Client: The target is a gamma-glutamylcyclotransferase family protein from Candidatus Binatus sp., and the binder is a nanobody.

Target sequence: MRRYGVAAVTILDNGDELLFVYGTLMNPAERVILLGRPIDASPGRIAGYARGRKRHYFIAKQADAVTDGAILEGLSARELAILDQYEEVPALYTRERIEVLAADGRKIECWIYLPTSWAKD

Starting nanobody: QGQLVESGGGLVQPGGSLRLSCADAGDNFSRYSMAWYRQAPGKERELVARITSTGLTVYADFVKGRFTISRDNAKSTLYLQMNSLKPEDTAMYYCARFPGLQSSEPYWGQGTRVTVSA

Predicted structure:
Amino acid sequence: MRRYGVAAVTILDNGDELLFVYGTLMNPAERVILLGRPIDASPGRIAGYARGRKRHYFIAKQADAVTDGAILEGLSARELAILDQYEEVPALYTRERIEVLAADGRKIECWIYLPTSWAKD
Amino acid sequence: QGQLVESGGGLVQPGGSLRLSCADAGDNFSRYSMAWYRQAPGKERELVARITSTGLTVYADFVKGRFTISRDNAKSTLYLQMNSLKPEDTAMYYCARFPGLQSSEPYWGQGTRVTVSA
């Protein structure tokens, strides 16, 4: 990564990305193991998705449903790239944008990993 | 269908070794991420090691190079080689299978007991 220069913007990996999680990454210990540092999180909720009743490892669109989860805060672009590898983007999951209802009532745009048709088995 | 069967646990002295196996009777083993977790009496279940379908691994800090996770896709089997075992490693060890590492609840095996005692 190039340092400060007029022709090359120093890319500050300053960790301003938000990621909504609804499974294993809700566990702080899993985040530390995977990313090597603690990641701050706060409660969040998404509308229009439900966890599968018979298969607990995915969510799917369901118009009247809500899913509780967590908003991970302060992620860097590099950390998202690491997570993409572990989520096997794009074969098993796609990383997409979603509106999340935060605990304080704000609507916040976050990243989310959504399963592909393969992962919905 | 989809059952995970762990084996290889037992009683071993400190400093000893064990190799745990987890046979996946289901289809598509090679497409899943796999993990070993453990649970000691009175404690919460904790990650030991994880391996993706492409072979990327992570280890819990307490492993400190003593354990090695691996997989044999031809045999649909996950392994955990455990060396330099300590009494603190005494626990039920569980195999876990999931499509992605971070987004869903894994499918759990029944567990195999490891006891490290003089």
């Amino acid at each position: 990564m190039r340092r400060y220069g007029v022709a090359a913007v120093t890319i500050l990996d300053n960790g301003d990305e938000l990621l909504f999680v609804y499974g294993t990454l809700m566990n702080p210990a899993e985040r530390v193991i995977l990313l090597g540092r603690p990641i701050d999180a706060s409660p969040g909720r998404i509308a229009g998705y439900a966890r599968g009743r018979k298969r607990h490892y995915f969510i799917a669109k369901q118009a009247d449903a809500v899913t509780d989860g967590a908003i991970l805060e302060g992620l860097s672009a590099r950390e998202l790239a690491i997570l993409d590898q572990y989520e096997e983007v794009p074969a098993l999951y796609t990383r997409e944008r979603i509106e999340v209802l935060a605990a304080d009532g704000r609507k916040i745009e976050c990243w989310i990993y959504l399963p592909t048709s393969w992962a919905k088995d | 269908q989809g059952q995970l069967v762990e084996s290889g646990g037992g009683l071993v002295q400190p400093g000893g070794s064990l190799r745990l196996s987890c046979a996946d009777a289901g289809d598509n083993f090679s497409r899943y991420s796999m993990a070993w977790y453990r649970q000691a009496p009175g404690k919460e279940r904790e990650l030991v090691a994880r391996i993706t379908s492409t072979g990327l691994t992570v280890y819990a800090d307490f492993v400190k190079g003593r354990f090695t996770i691996s997989r044999d896709n031809a045999k649909s089997t996950l392994y955990l080689q455990m060396n330099s075992l300590k009494p603190e490693d005494t626990a039920m060890y569980y195999c876990a299978r999931f499509p992605g590492l971070q987004s869903s609840e894994p499918y759990w095996g029944q567990g195999t007991r490891v006891t490290v005692s003089a």

Where do they meet?

Consultant: The target's site combines helical residues, including T24, E30, I33, Y86 and E87, with loop residues such as Y22, H56 and E88 and the strand residue Y93. The nanobody's framework meets target E30 and I33, CDR2 covers Y86 and E88, and CDR3 reaches T24 and E87. Numbering is sequential along each chain. Every verdict on binding comes from a computed assessment of a predicted structure, with nothing measured.

Client: The first step mutates the nanobody's CDR3 with S103G. What happens?

Consultant: It is predicted to impair binding. Serine only grazes target G23, T24, Y57 and Y93, and the glycine variant has no reliable pose, so contacts don't explain the loss.

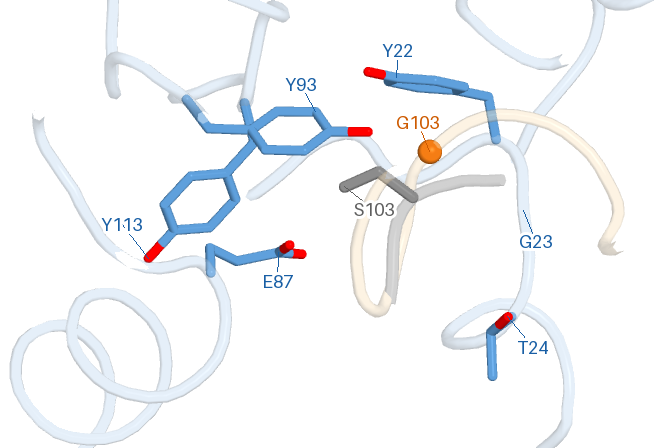
S103G near target G23, T24 and Y93, with the old side chain gray, the new one orange and target residues blue. Throughout, dashed lines are the polar contacts of just the one model drawn; some don't hold up in repeat predictions, and the text doesn't count them.

Client: What about S33K, in CDR1?

Consultant: The modelled interaction gets weaker. Serine sits at the edge of target E88. Lysine might seem a natural partner for that acid, but the variant cannot be placed confidently; perhaps the long side chain lacks room.

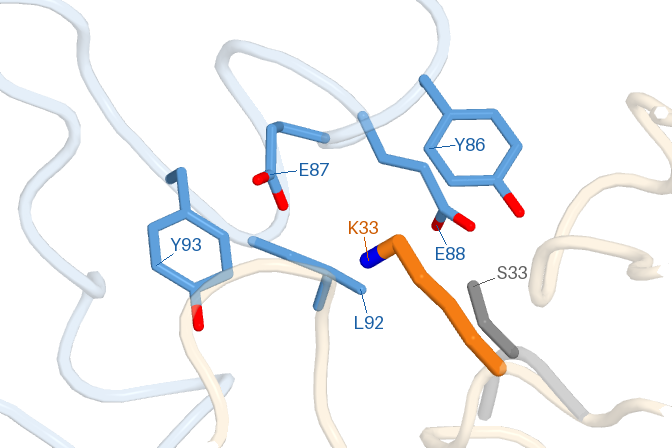
S33K beside target E87, E88 and L92.

Client: And T52L, in CDR2?

Consultant: That is predicted to impair binding greatly. Threonine rests against target Y86, and no dependable pose emerges with leucine, which may be too bulky there.

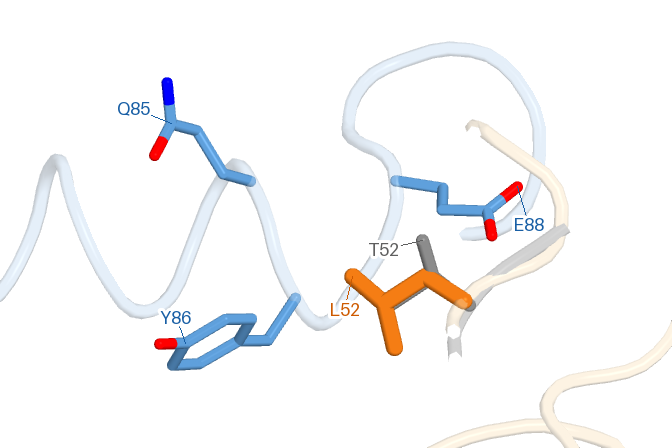
T52L with target Q85, Y86 and E88.

Client: Suppose L56W in CDR2 comes with S103N?

Consultant: The modelled interaction becomes much weaker. Binder L56 lies against target Q85 and Y86, where tryptophan could crowd the helix. The variant's placement is uncertain, though, and either mutation could be responsible.

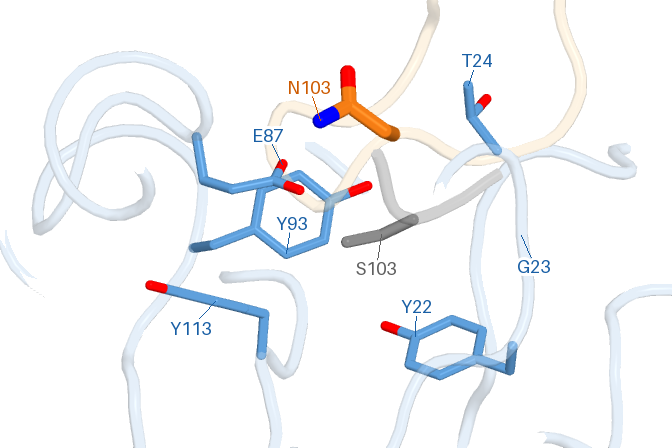
S103N, laid onto the earlier design's pose, near target G23, T24 and Y93.

Client: How does L56G fare alone?

Consultant: Predicted binding is severely impaired. Glycine removes the side chain that covers target Q85 and Y86, and no convincing pose remains. I infer that leucine's nonpolar contact helps hold CDR2 in place.

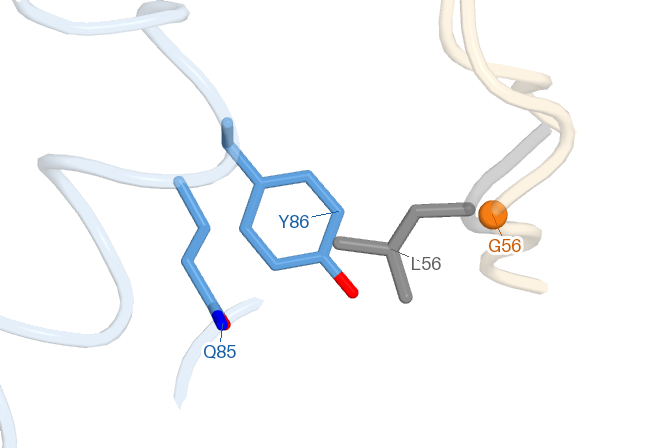
L56G, overlaid on the earlier design's pose, beside target Q85 and Y86.

Client: What does P99L do in CDR3?

Consultant: It is predicted to improve binding, and it enters the working design. Proline contacts target Y57 and W118. Leucine keeps W118, trades Y57 for H56 and L92, and forms a backbone hydrogen bond to target Y93. Replacing proline frees a backbone NH and relaxes the loop's geometry, which may help alongside leucine's longer reach.

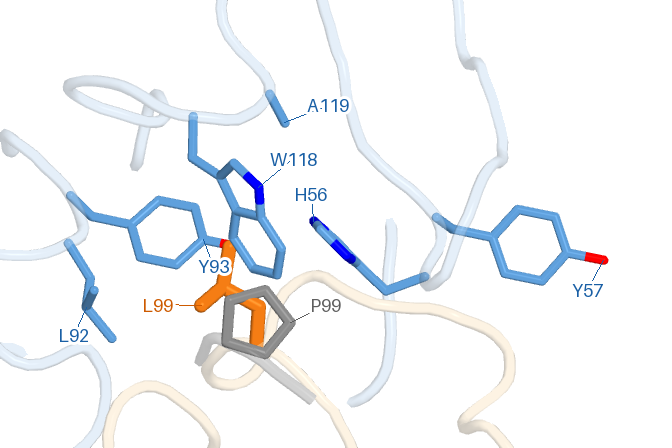
P99L among target H56, Y57, L92, Y93 and W118.

Client: On that background, what about T52L with S53V?

Consultant: The modelled interaction weakens. Leucine keeps threonine's contact with target Y86 but loses the one with E88. Binder S53 hydrogen-bonds to E88 through both backbone and side chain, whereas valine merely leans on it, plausibly a poor exchange beside a carboxylate. Binder L47 also loses target E30, and binder T57 its backbone bond to Y86.

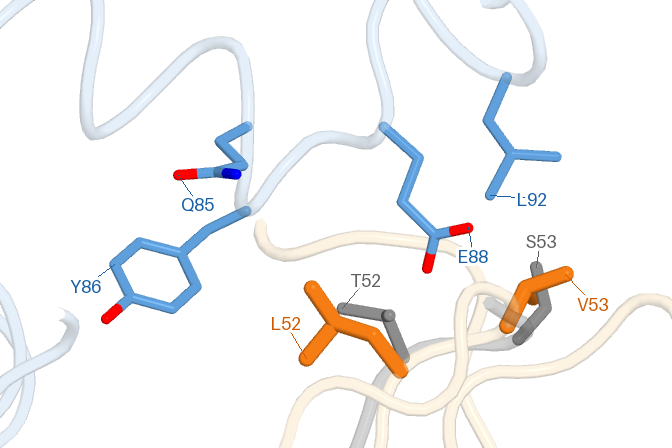
T52L and S53V facing target Y86 and E88.

Client: And S53K together with G100F?

Consultant: They are predicted to impair binding sharply. Lysine removes the hydroxyl that bonds to target E88, while phenylalanine adds a ring where CDR3's glycine skims target Y86, E87 and Y93. Crowding is plausible, but there is no trustworthy pose to show it.

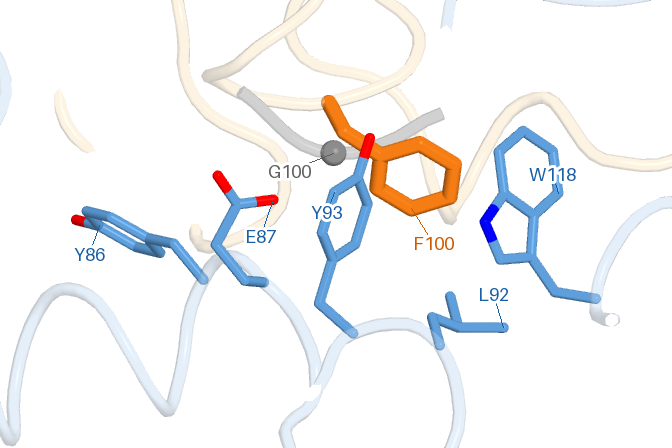
G100F near target Y86, E87 and Y93.

Client: What comes of T52K plus Q102Y?

Consultant: A far weaker modelled interaction. Binder T52 touches target Y86 and E88. In CDR3, Q102 nestles among target Y22, E87, Y93 and Y113, hydrogen-bonding to E87 and the Y22 backbone. Either larger replacement could disrupt that fit, although the new arrangement is unresolved.

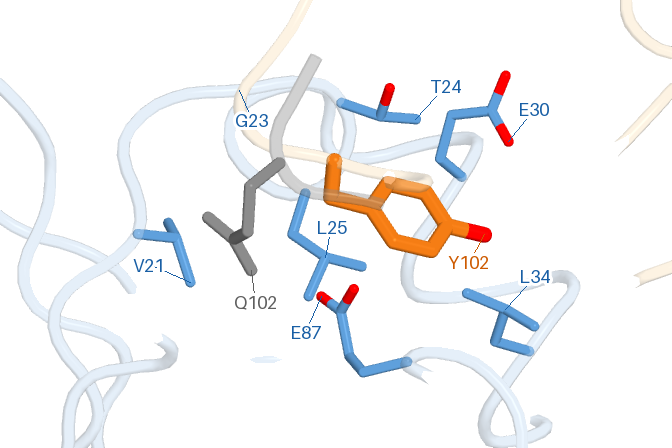
Q102Y, laid onto the earlier design's pose, near target V21, G23, L25 and E87.

Client: The next step pairs L56K with S103G.

Consultant: The pair is predicted to impair binding. Lysine retains target Y86 but loses Q85. In the working design, binder S103 now makes backbone hydrogen bonds with target T24; glycine bonds to Y93 instead. Binder L101 also loses its backbone bond with target L25.

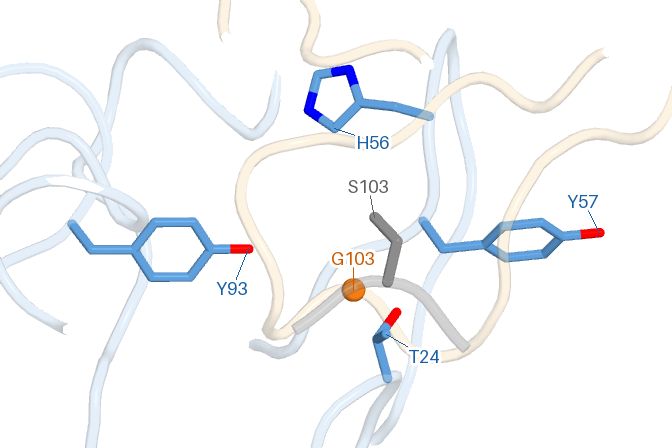
S103G amid target T24, H56, Y57 and Y93.

Client: And S103G by itself, with L99 in place?

Consultant: Predicted binding is essentially unchanged, so the working design keeps serine. The bonds from binder S103 to target T24 and from binder L101 to target L25 disappear at little apparent cost. That points to L56K as the liability in the previous step. Since S103G weakens the starting design's modelled interaction, its effect seems to depend on the surrounding loop.

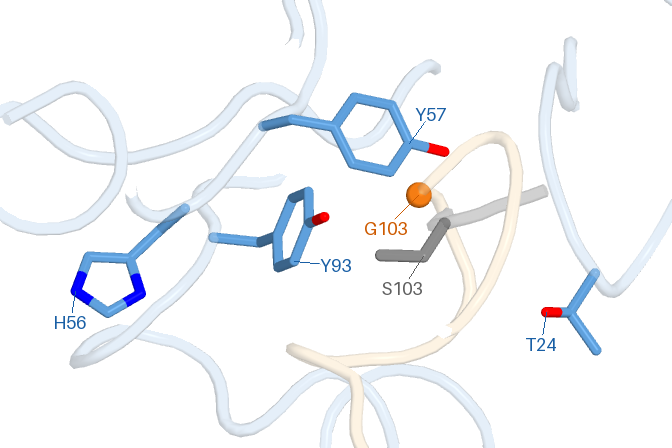
S103G with target T24, H56, Y57 and Y93.

Client: What about Q102E and S104G, both in CDR3?

Consultant: The modelled interaction gets stronger, and both are carried forward. Glutamine hydrogen-bonds to the target backbone at Y22, while glutamate does so at Y22, G23 and L25. Backbone NH groups suit a carboxylate, which may outweigh the like charge of nearby target E87. Binder G104 gains a backbone bond to target T24, which serine only brushes. Binder L101 gains one to T24 too but loses its bond with L25, and binder L99 loses its bond to Y93. Neither mutation can take sole credit.

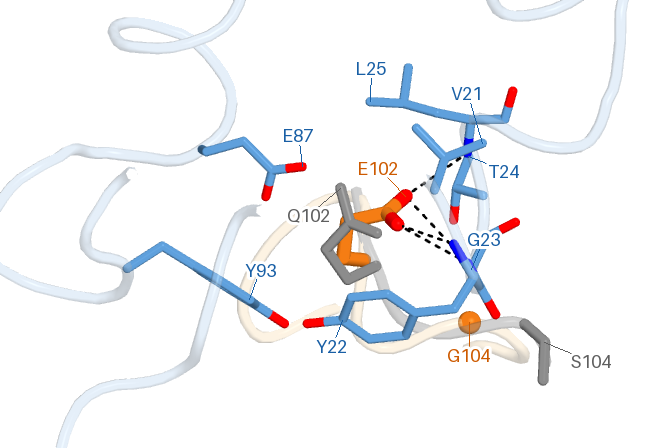
Q102E and S104G beside target Y22, G23, T24, L25 and E87.

Client: Then V58Y in CDR2, combined with E102Q?

Consultant: That combination is predicted to impair binding heavily. Tyrosine keeps target Y86 but shifts from I33 to L34. Glutamine gives up the bonds to target G23 and L25, although binder L99 and L101 recover their earlier bonds to Y93 and L25. This fits a preference for glutamate, but tyrosine's bulk could also be to blame.

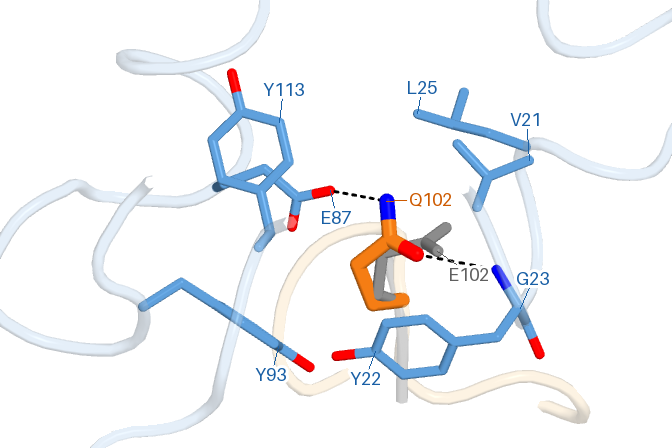
E102Q among target Y22, G23, L25 and E87.

Client: How about S53N with R97Y?

Consultant: The modelled interaction is much weaker. Asparagine preserves the hydrogen bonding to target E88, and CDR3's new tyrosine settles against target H56, which arginine hardly reaches. Binder T52 loses its contact with E88, but the contacts don't account for so large a drop.

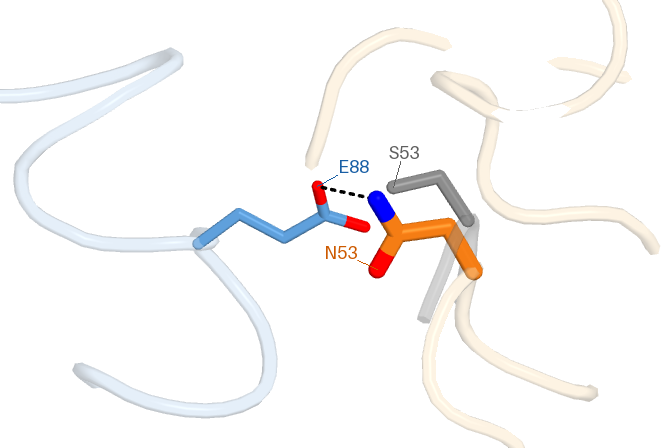
S53N next to target E88.

Client: And V58F with P106W?

Consultant: Predicted binding is greatly impaired, and the pose is uncertain. Binder V58 fits against target I33 and Y86, while P106 in CDR3 has no consistent target contact. Both variants with a ring at binder position 58 fare poorly, suggesting limited space, though each carries a second mutation.

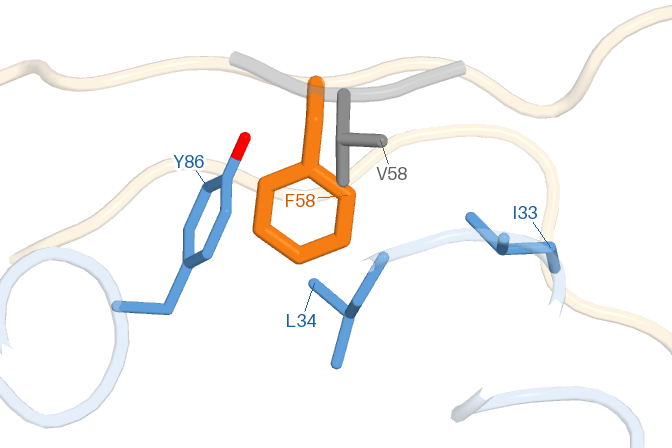
V58F near target I33, L34 and Y86.

Client: What do F98Q and S103M do in CDR3?

Consultant: They are predicted to improve binding and join the working design. Phenylalanine makes only glancing contact with target T24 and H56, whereas glutamine hydrogen-bonds to T24. Methionine keeps the backbone bond that serine now makes to target Y93 and adds packing against H56. Binder L99 regains its bond to Y93, while binder S33 loses a bond to target E88 and binder E105 loses contact with target Y57. The polar partner, the added packing or both may explain the gain.

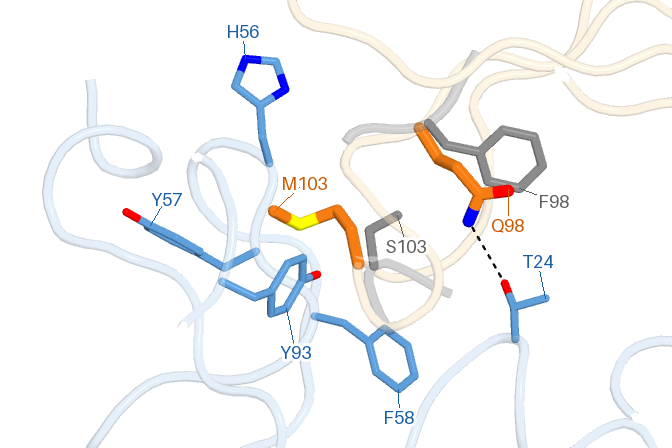
F98Q and S103M with target T24, H56 and Y93.

Client: Which design comes out best overall?

Consultant: The one carrying F98Q, P99L, Q102E, S103M and S104G. Its modelled interaction is far stronger than the starting design's, with moderate confidence in the predicted interface.

Final nanobody: QGQLVESGGGLVQPGGSLRLSCADAGDNFSRYSMAWYRQAPGKERELVARITSTGLTVYADFVKGRFTISRDNAKSTLYLQMNSLKPEDTAMYYCARQLGLEMGEPYWGQGTRVTVSA

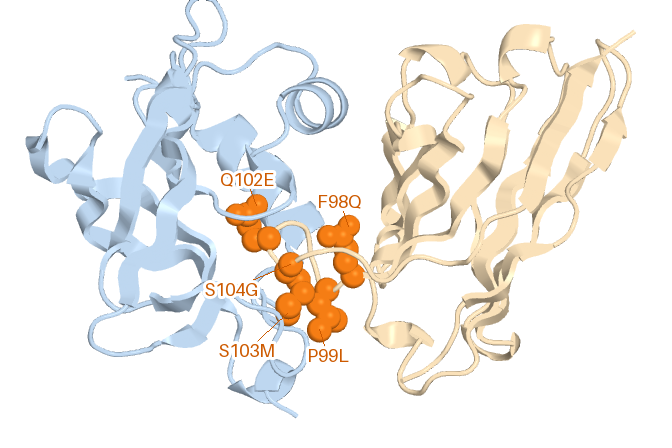
The whole final complex, with the target pale blue, the binder pale orange and side chains that differ from the start as orange spheres.

Client: So what does this target want from a binder?

Consultant: In CDR3, the predictions favor leucine at 99 against target H56 and L92, with binder L101 lying against target T24, L25, L34, Y86 and E87. They also favor two pairs of changes: glutamate at 102 bonding to the target backbone with glycine at 104, and glutamine at 98 reaching target T24 with methionine at 103 on H56.

In CDR2, they favor small hydroxyl-bearing residues, T52 and S53, beside target Y86 and E88, and aliphatic L56 and V58 over target Q85, Y86 and I33. Framework Y37 and R50, never varied here, supply a hydrogen bond and a salt bridge to target E30.

The predictions argue against stripping the side chain from binder position 56, or placing lysine at 33 or leucine at 52. With less certainty, because the mutations come in pairs, they also disfavor replacing binder S53, lysine at 52 or 56, and aromatic rings at 56, 58, 100 or 102.